# Nanobody mutations against an LPD7 domain-containing protein

The target was an LPD7 domain-containing protein from Enterobacteriaceae.

Target sequence: MKKEKYKQQLVEQIGFNRTFNAITSHDRDDVAVMASARHGVKPRLLKDGTVIFERDGKPVAADRGHIVLTESNGIDKEKTADLAIALTIAGKAKSVRVDGDGEFKELCCNRIVDAAVNHNHPVAQGITFTDAAQQAYAQNEKHRLIREQNNSKNEMQLRSESDDKFNPSKME

Starting nanobody, numbered sequentially: EVQLVESGGGLVQAGGSLRLSCVASGITISNSALAWYRQPPGNERDWVATIFKRLTDYADSVKGRFTVSRDNAKNTLYLQMNSLEPEDTATYYCWDFDNDIWGQGTLVTVSS

Modelled complex:
Amino acid sequence: MKKEKYKQQLVEQIGFNRTFNAITSHDRDDVAVMASARHGVKPRLLKDGTVIFERDGKPVAADRGHIVLTESNGIDKEKTADLAIALTIAGKAKSVRVDGDGEFKELCCNRIVDAAVNHNHPVAQGITFTDAAQQAYAQNEKHRLIREQNNSKNEMQLRSESDDKFNPSKME
Amino acid sequence: EVQLVESGGGLVQAGGSLRLSCVASGITISNSALAWYRQPPGNERDWVATIFKRLTDYADSVKGRFTVSRDNAKNTLYLQMNSLEPEDTATYYCWDFDNDIWGQGTLVTVSS
Repeated sequence: MKKEKYKQQLVEQIGFNRTFNAITSHDRDDVAVMASARHGVKPRLLKDGTVIFERDGKPVAADRGHIVLTESNGIDKEKTADLAIALTIAGKAKSVRVDGDGEFKELCCNRIVDAAVNHNHPVAQGITFTDAAQQAYAQNEKHRLIREQNNSKNEMQLRSESDDKFNPSKME
Repeated sequence: EVQLVESGGGLVQAGGSLRLSCVASGITISNSALAWYRQPPGNERDWVATIFKRLTDYADSVKGRFTVSRDNAKNTLYLQMNSLEPEDTATYYCWDFDNDIWGQGTLVTVSS
């Protein structure tokens, strides 16, 4: 128990420094800086190595060696998810955990999957979810999107070969 | 003394234009991420625009009408506001992300 907790704290500390440095260091990541400045959030490094992201003194996200996305009072869930995804990608996170209600969890998972599948973001493609249910959901969504891409590609090819006008019933 | 001072606010009719300035003193803003925020009367502070290096980004409600820019030689951040609407009425603040310093604000009132 104590040995595994100590190992977990070390892994979290390594991840925390990367995200903090991605925003605060001289060679910081432009996307992470733009996202933080857009959302009015500042990173704060805690003694245990946790990075807390605060807006007006209130926590909206955290990094503990994996990104913890927290639903925030008074902030649009879409904007919170956008910030969280930008931080996840900019910090080159290998793993993510989303905390919040079911709607927020699904939103964040869908955004990471979309970045991985539809936009081919290499960092997003390498992300795993530390929560087993989120990981299973994300894998199912990845398979679903890939199948939809293949179906749309086949339908477009069939229409091109038939030399007919394009019919915009793409969302079948 | 380190401060950001906004100016250029005032009363303007709908469809009009204003240019806001934010002058930094005691710090250099050339390498900072800088933002404009606004607080409509009785409402929360809303993000307007951000500039960092050559990158700019805008809130959907102002995109195409507002332009953020800066003059590093004058240590000044600008917000050019065109096609103003009554909903743009707010106190406008500049923020230096890196130094975590806010200006005192400049009031913009857009009459119909």

All structures and binding effects were computed by a model, and none was measured.

## The CDRs along the target's helix

The first mutant was A33T+T50I. The nanobody's Ala33, in CDR1, had grazed target Arg28, Val33 and Ala37, while Thr50, in CDR2, rested on target Met34. It scored far below the starting sequence. No reliable binding mode emerged, possibly because the bulkier side chains crowded the helix.

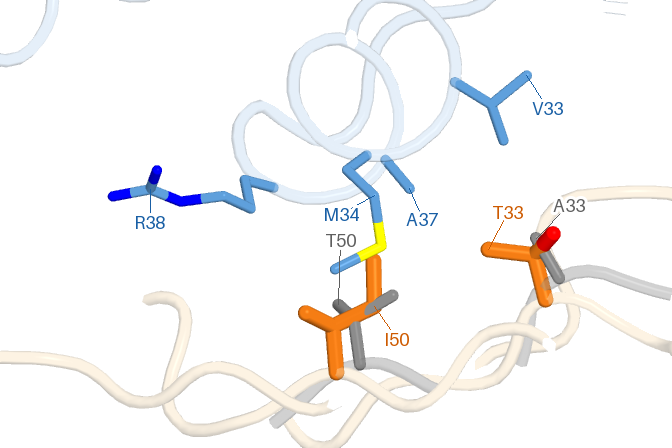
T50I+A33T near target Val33, Met34, Ala37 and Arg38, with old side chains gray, new ones orange and target residues blue. Only one of the repeated predictions is pictured each time, with dashes for its possible hydrogen bonds; the description keeps to bonds found in a majority of the models.

In I51A+L55F+T56I+D98N, Ile51 and Thr56 had only brushed target Met34, Leu55 had lain against target Asp30 and Met34, and Asp98 in CDR3 had formed a salt bridge with target Arg28. The predicted loss was large. The model could not place this nanobody with confidence, leaving the cause open.

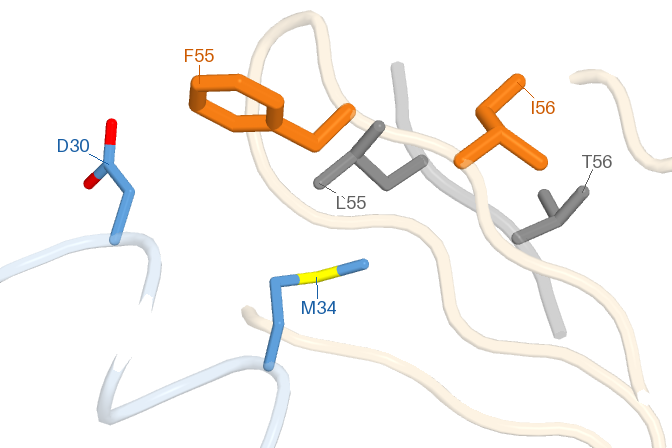
L55F+T56I beside target Asp30 and Met34.

N31P+T56K+D57F+F97G changed Thr56 along with Asn31, which had a backbone hydrogen bond to target Arg28, and Asp57, salt-bridged to target Arg38. Phe97 had covered target Ile23, Val33, Ser36, Ala37 and Lys42. The modelled interaction got much weaker, with no dependable complex. Removing a charge pair and a broad hydrophobic contact together may have been too costly.

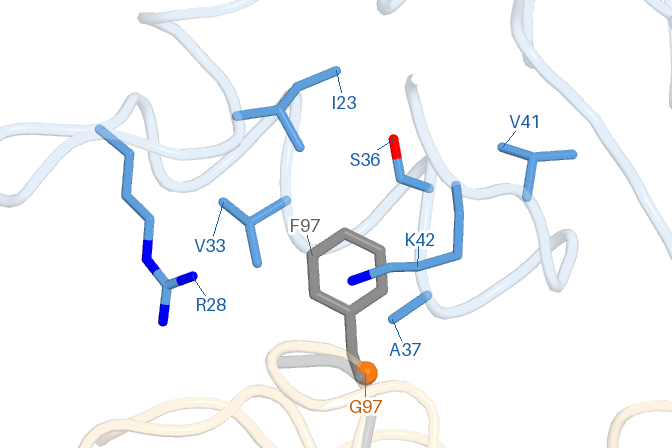
F97G overlaid on the parent's pose, near target Ile23, Val33, Ala37 and Lys42.

F52Y+D98F replaced Phe52, which sat against target Arg28, Asp30, Val33 and Met34, and Asp98, the partner of that same arginine. The predicted effect was negative. Tyr52 kept its contacts except with target Arg28, and Phe98 lay on target Val33, suggesting that the new packing did not repay the loss of the arginine.

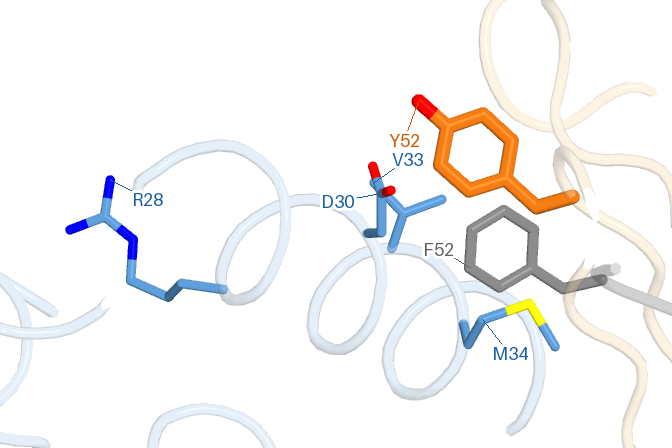
F52Y with target Arg28, Asp30, Val33 and Met34.

## CDR3 and its neighbours, from the helix to target Lys42

W95N+F97Y altered two CDR3 aromatics: Trp95, lying on target Ala37, Gly40 and Lys42, and Phe97, which also had a backbone hydrogen bond to that lysine. The pair was predicted to impair binding severely. No convincing complex formed; a small, polar asparagine was probably a poor substitute for the indole, though Tyr97 may have contributed.

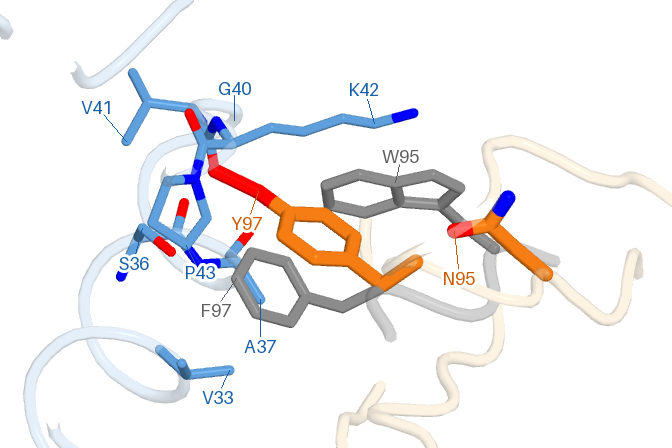
F97Y+W95N around target Val33, Ala37, Gly40 and Lys42.

S32Q+A33L+T56Y+D100F enlarged Ser32, Ala33 and Thr56, which hardly reached the target, and Asp100, which leaned on target Lys42. It scored far below the parent sequence. Its placement was uncertain, so steric crowding was only a guess.

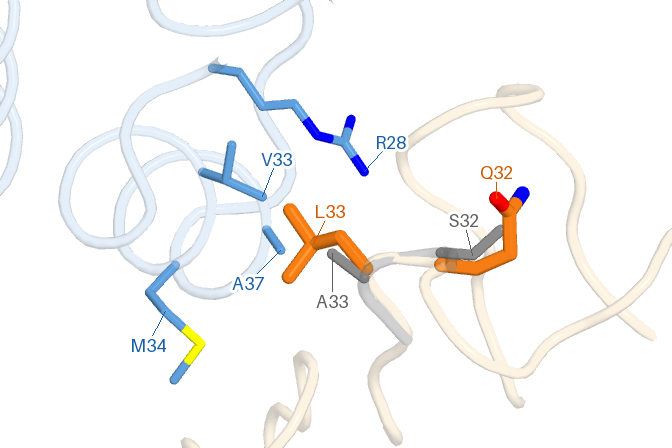
A33L+S32Q overlaid on the parent's pose, near target Arg28, Val33, Met34 and Ala37.

L55I+F97N+D98E+D100E reshaped the leucine on target Met34, replaced the phenyl ring over target Val33 and Ala37, and lengthened the acids facing target Arg28 and Lys42. A large predicted loss followed, without a trustworthy structure. F97N, the least conservative mutation, was a plausible but unproven cause.

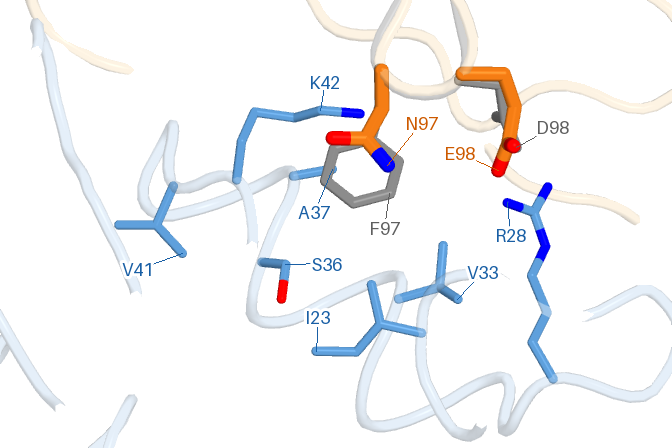
F97N+D98E overlaid on the parent's pose, near target Arg28, Val33, Ala37 and Lys42.

## Around target Arg28, Met34 and Arg38

L55F+D57E changed the CDR2 leucine on target Asp30 and Met34 and the aspartate paired with target Arg38. The modelled interaction became far weaker. Phe55 kept the leucine's partners, but Glu57 only skimmed target Met34 and Arg38. Losing the salt bridge probably mattered here, even though the charge was conserved.

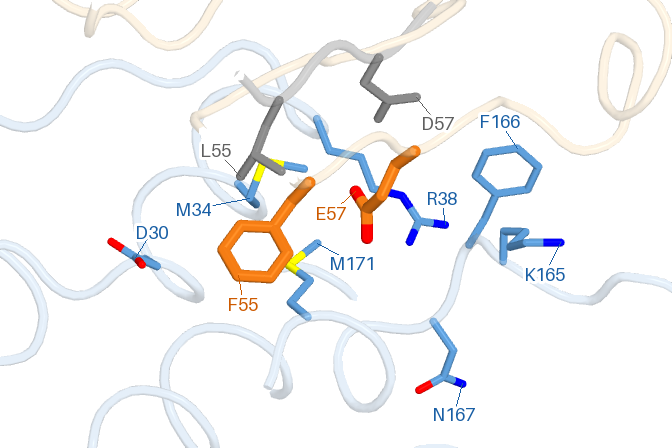
L55F+D57E with nearby target residues including Asp30, Met34 and Arg38.

N31D+F52L+D57L+F97Y involved Asn31 at target Arg28, Asp57 at target Arg38, and both phenylalanines on target Val33. The predicted effect was strongly negative. The model found no convincing arrangement, perhaps partly because Leu57 could not pair with an arginine.

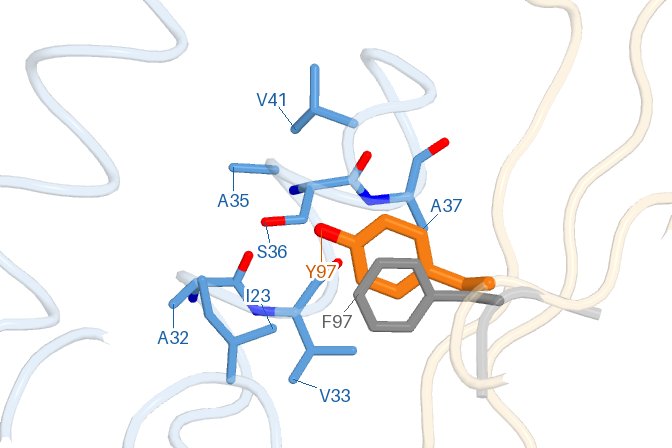
F97Y overlaid on the parent's pose, near target Ile23, Val33, Ser36 and Ala37.

N31G+F52Y+F97V+D98F replaced Asn31, Phe52 and Asp98, all in contact with target Arg28, and Phe97, which stretched from target Ile23 to Lys42. It scored above the parent sequence and took its place.

Gly31 made no lasting contact, and Tyr52 lay on target Asp30, Val33 and Met34. Val97 met target Ala37 and Pro43, while Phe98 spanned target Val33 and Pro43. Elsewhere, Trp95 traded target Lys42 for Val41, Thr50 reached target Ala37, and framework Glu44 gained a salt bridge to target Lys79.

Since F52Y+D98F alone had been a predicted loss, adding N31G+F97V made the difference. The smaller Val97 may have let CDR3 settle onto the hydrophobic surface around target Pro43, but its effect was not separated from that of Gly31.

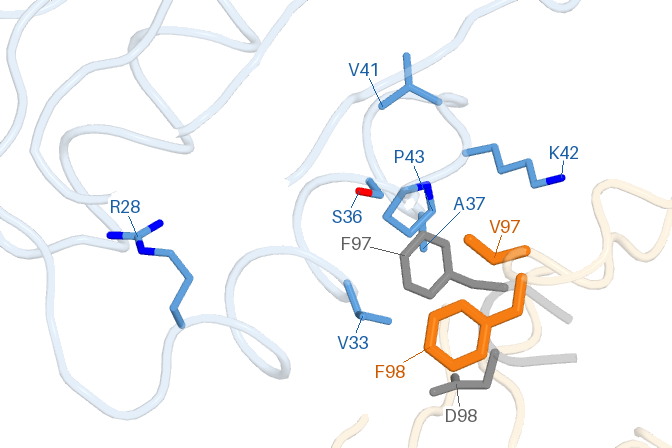
F97V+D98F among target Arg28, Val33, Ala37 and Pro43.

On this background, T50V+D57E+V97P+D100S changed Thr50 on target Met34 and Ala37, Asp57 on target Arg38, Val97 on target Ala37 and Pro43, and Asp100 on target Lys42. It was predicted to impair binding. Val50 and Ser100 kept their partners, Glu57 held the salt bridge this time, and nanobody Ala35 reached target Ala37. However, Pro97 exchanged target Pro43 for Ser36 and Trp95 lost target Val41, hinting at a poorer CDR3 fit.

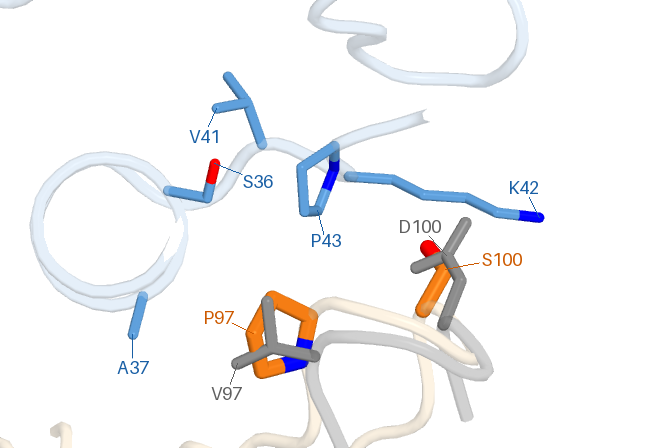
V97P+D100S beside target Ser36, Ala37, Lys42 and Pro43.

## The target's Gly40–Val41 loop and the helix before it

In K53H+L55G+W95F+F98Y, Lys53 had been salt-bridged to target Asp30 and Leu55 had touched target Met34. Trp95 had covered target Ala37, Gly40 and Val41, and Phe98 target Val33 and Pro43. The mutant scored far below the parent sequence and could not be placed reliably. Disturbing CDR2 and CDR3 together may have left too little to hold it.

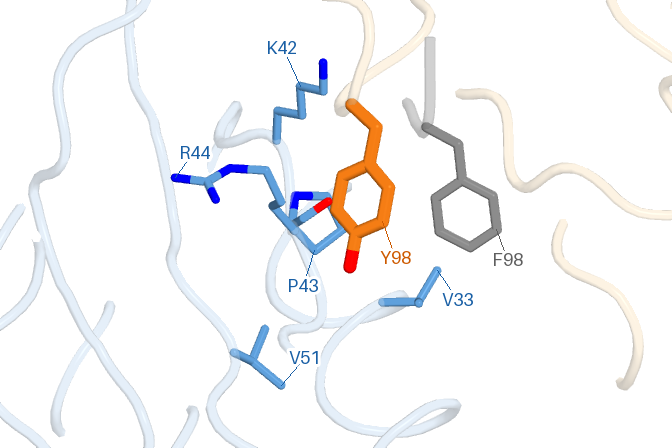
F98Y overlaid on the parent's pose, near target Val33, Lys42 and Pro43.

Y52F+W95F+N99D+D100T changed Tyr52 on the target's helix, Trp95 on its loop, Asp100 on its Lys42, and Asn99, which had no stable partner. The predicted loss was large. Phe52 and Thr100 kept their contacts, but Phe95 made no steady ones. Framework Tyr37 lost hydrogen bonds to the backbone of target Arg38 and Gly40, and Glu44 lost its salt bridge. New helix contacts from nanobody Trp47, Leu55 and Tyr58 did not compensate, suggesting that the large indole helped seat the framework.

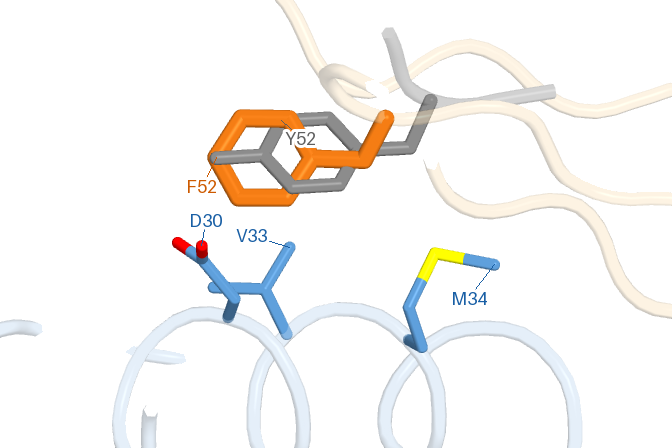
Y52F against target Asp30, Val33 and Met34.

## The target's helix face from Asp30 to Arg38

Y52V+L55F replaced the tyrosine over target Asp30, Val33 and Met34 and the leucine beside that methionine. The modelled interaction weakened sharply. No clear binding mode remained, and valine was perhaps too short to cover the helix as a ring had.

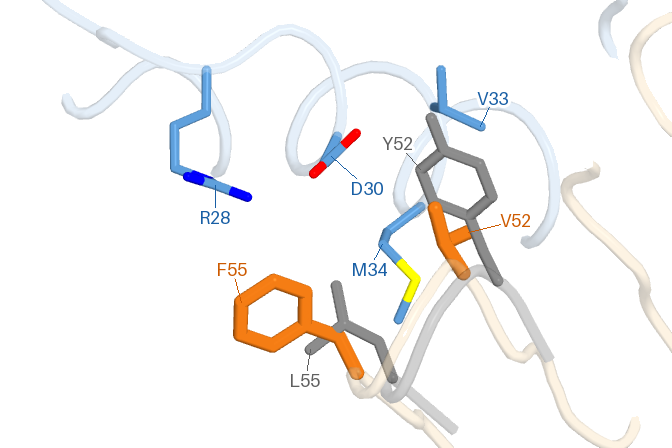
Y52V+L55F near target Arg28, Asp30, Val33 and Met34.

T50N+L55Y replaced the threonine on target Met34 and Ala37 and, again, the leucine on target Met34. The result was a predicted gain, and this became the parent sequence. Asn50 kept only target Ala37, while Tyr55 lay against target Asp30 and Met34 and hydrogen-bonded to the aspartate. Its hydroxyl, which phenylalanine lacks, may explain the gain, although neither mutation was tested alone.

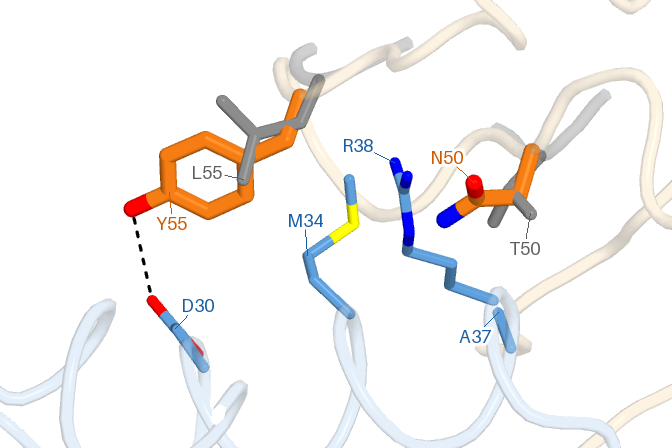
T50N+L55Y with target Asp30, Met34, Ala37 and Arg38.

N50K+D57T+V97F+F98H changed Asn50 on target Ala37, Asp57 paired with target Arg38, and the two CDR3 residues on target Pro43. It was predicted to impair binding greatly, and no credible complex emerged. Adding a positive charge while removing an acid probably suited the target's arginine poorly, though the CDR3 mutations could also have been responsible.

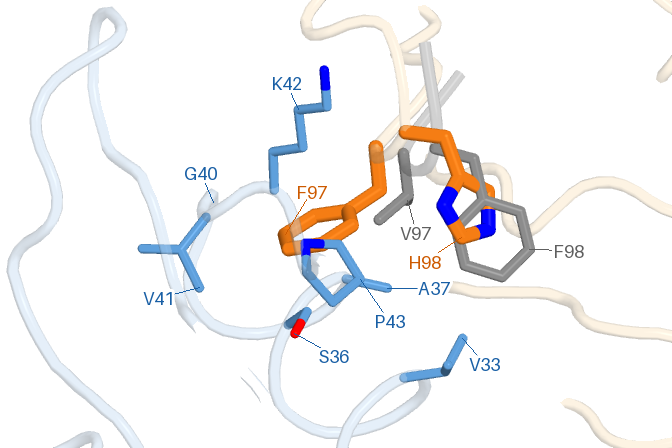
V97F+F98H overlaid on the parent's pose, near target Val33, Ala37 and Pro43.

## The interface as a whole

The best design carried N31G+T50N+F52Y+L55Y+F97V+D98F. It scored far above the start, with moderate confidence in its predicted interface.

Final sequence: EVQLVESGGGLVQAGGSLRLSCVASGITISGSALAWYRQPPGNERDWVANIYKRYTDYADSVKGRFTVSRDNAKNTLYLQMNSLEPEDTATYYCWDVFNDIWGQGTLVTVSS

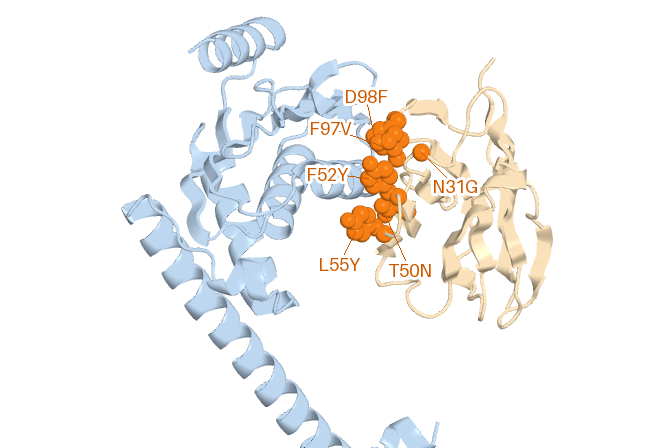
The final complex, with the target pale blue, the nanobody pale orange and side chains that differ from the start as orange spheres.

In CDR2, the predictions favored an aromatic ring at 52 over target Asp30 and Val33, and a tyrosine at 55 that could both cover target Met34 and hydrogen-bond to target Asp30. Complementary charges flanked these rings: Lys53 for target Asp30 and Asp57 for target Arg38. In CDR3, they favored Trp95 on target Ala37, Gly40 and Val41, with a compact hydrophobic residue at 97 and phenylalanine at 98 sharing target Pro43. The framework also took part, with Tyr37 bonding to the target's backbone and Trp47 resting on its Arg38.

The predictions argued against shrinking nanobody positions 52 or 95, enlarging Ala33, or replacing Asp57, even with glutamate, although each was tested only alongside other mutations. The salt bridge to target Arg28 appeared dispensable, but giving it up accompanied a predicted gain only when CDR3 also repacked against target Pro43.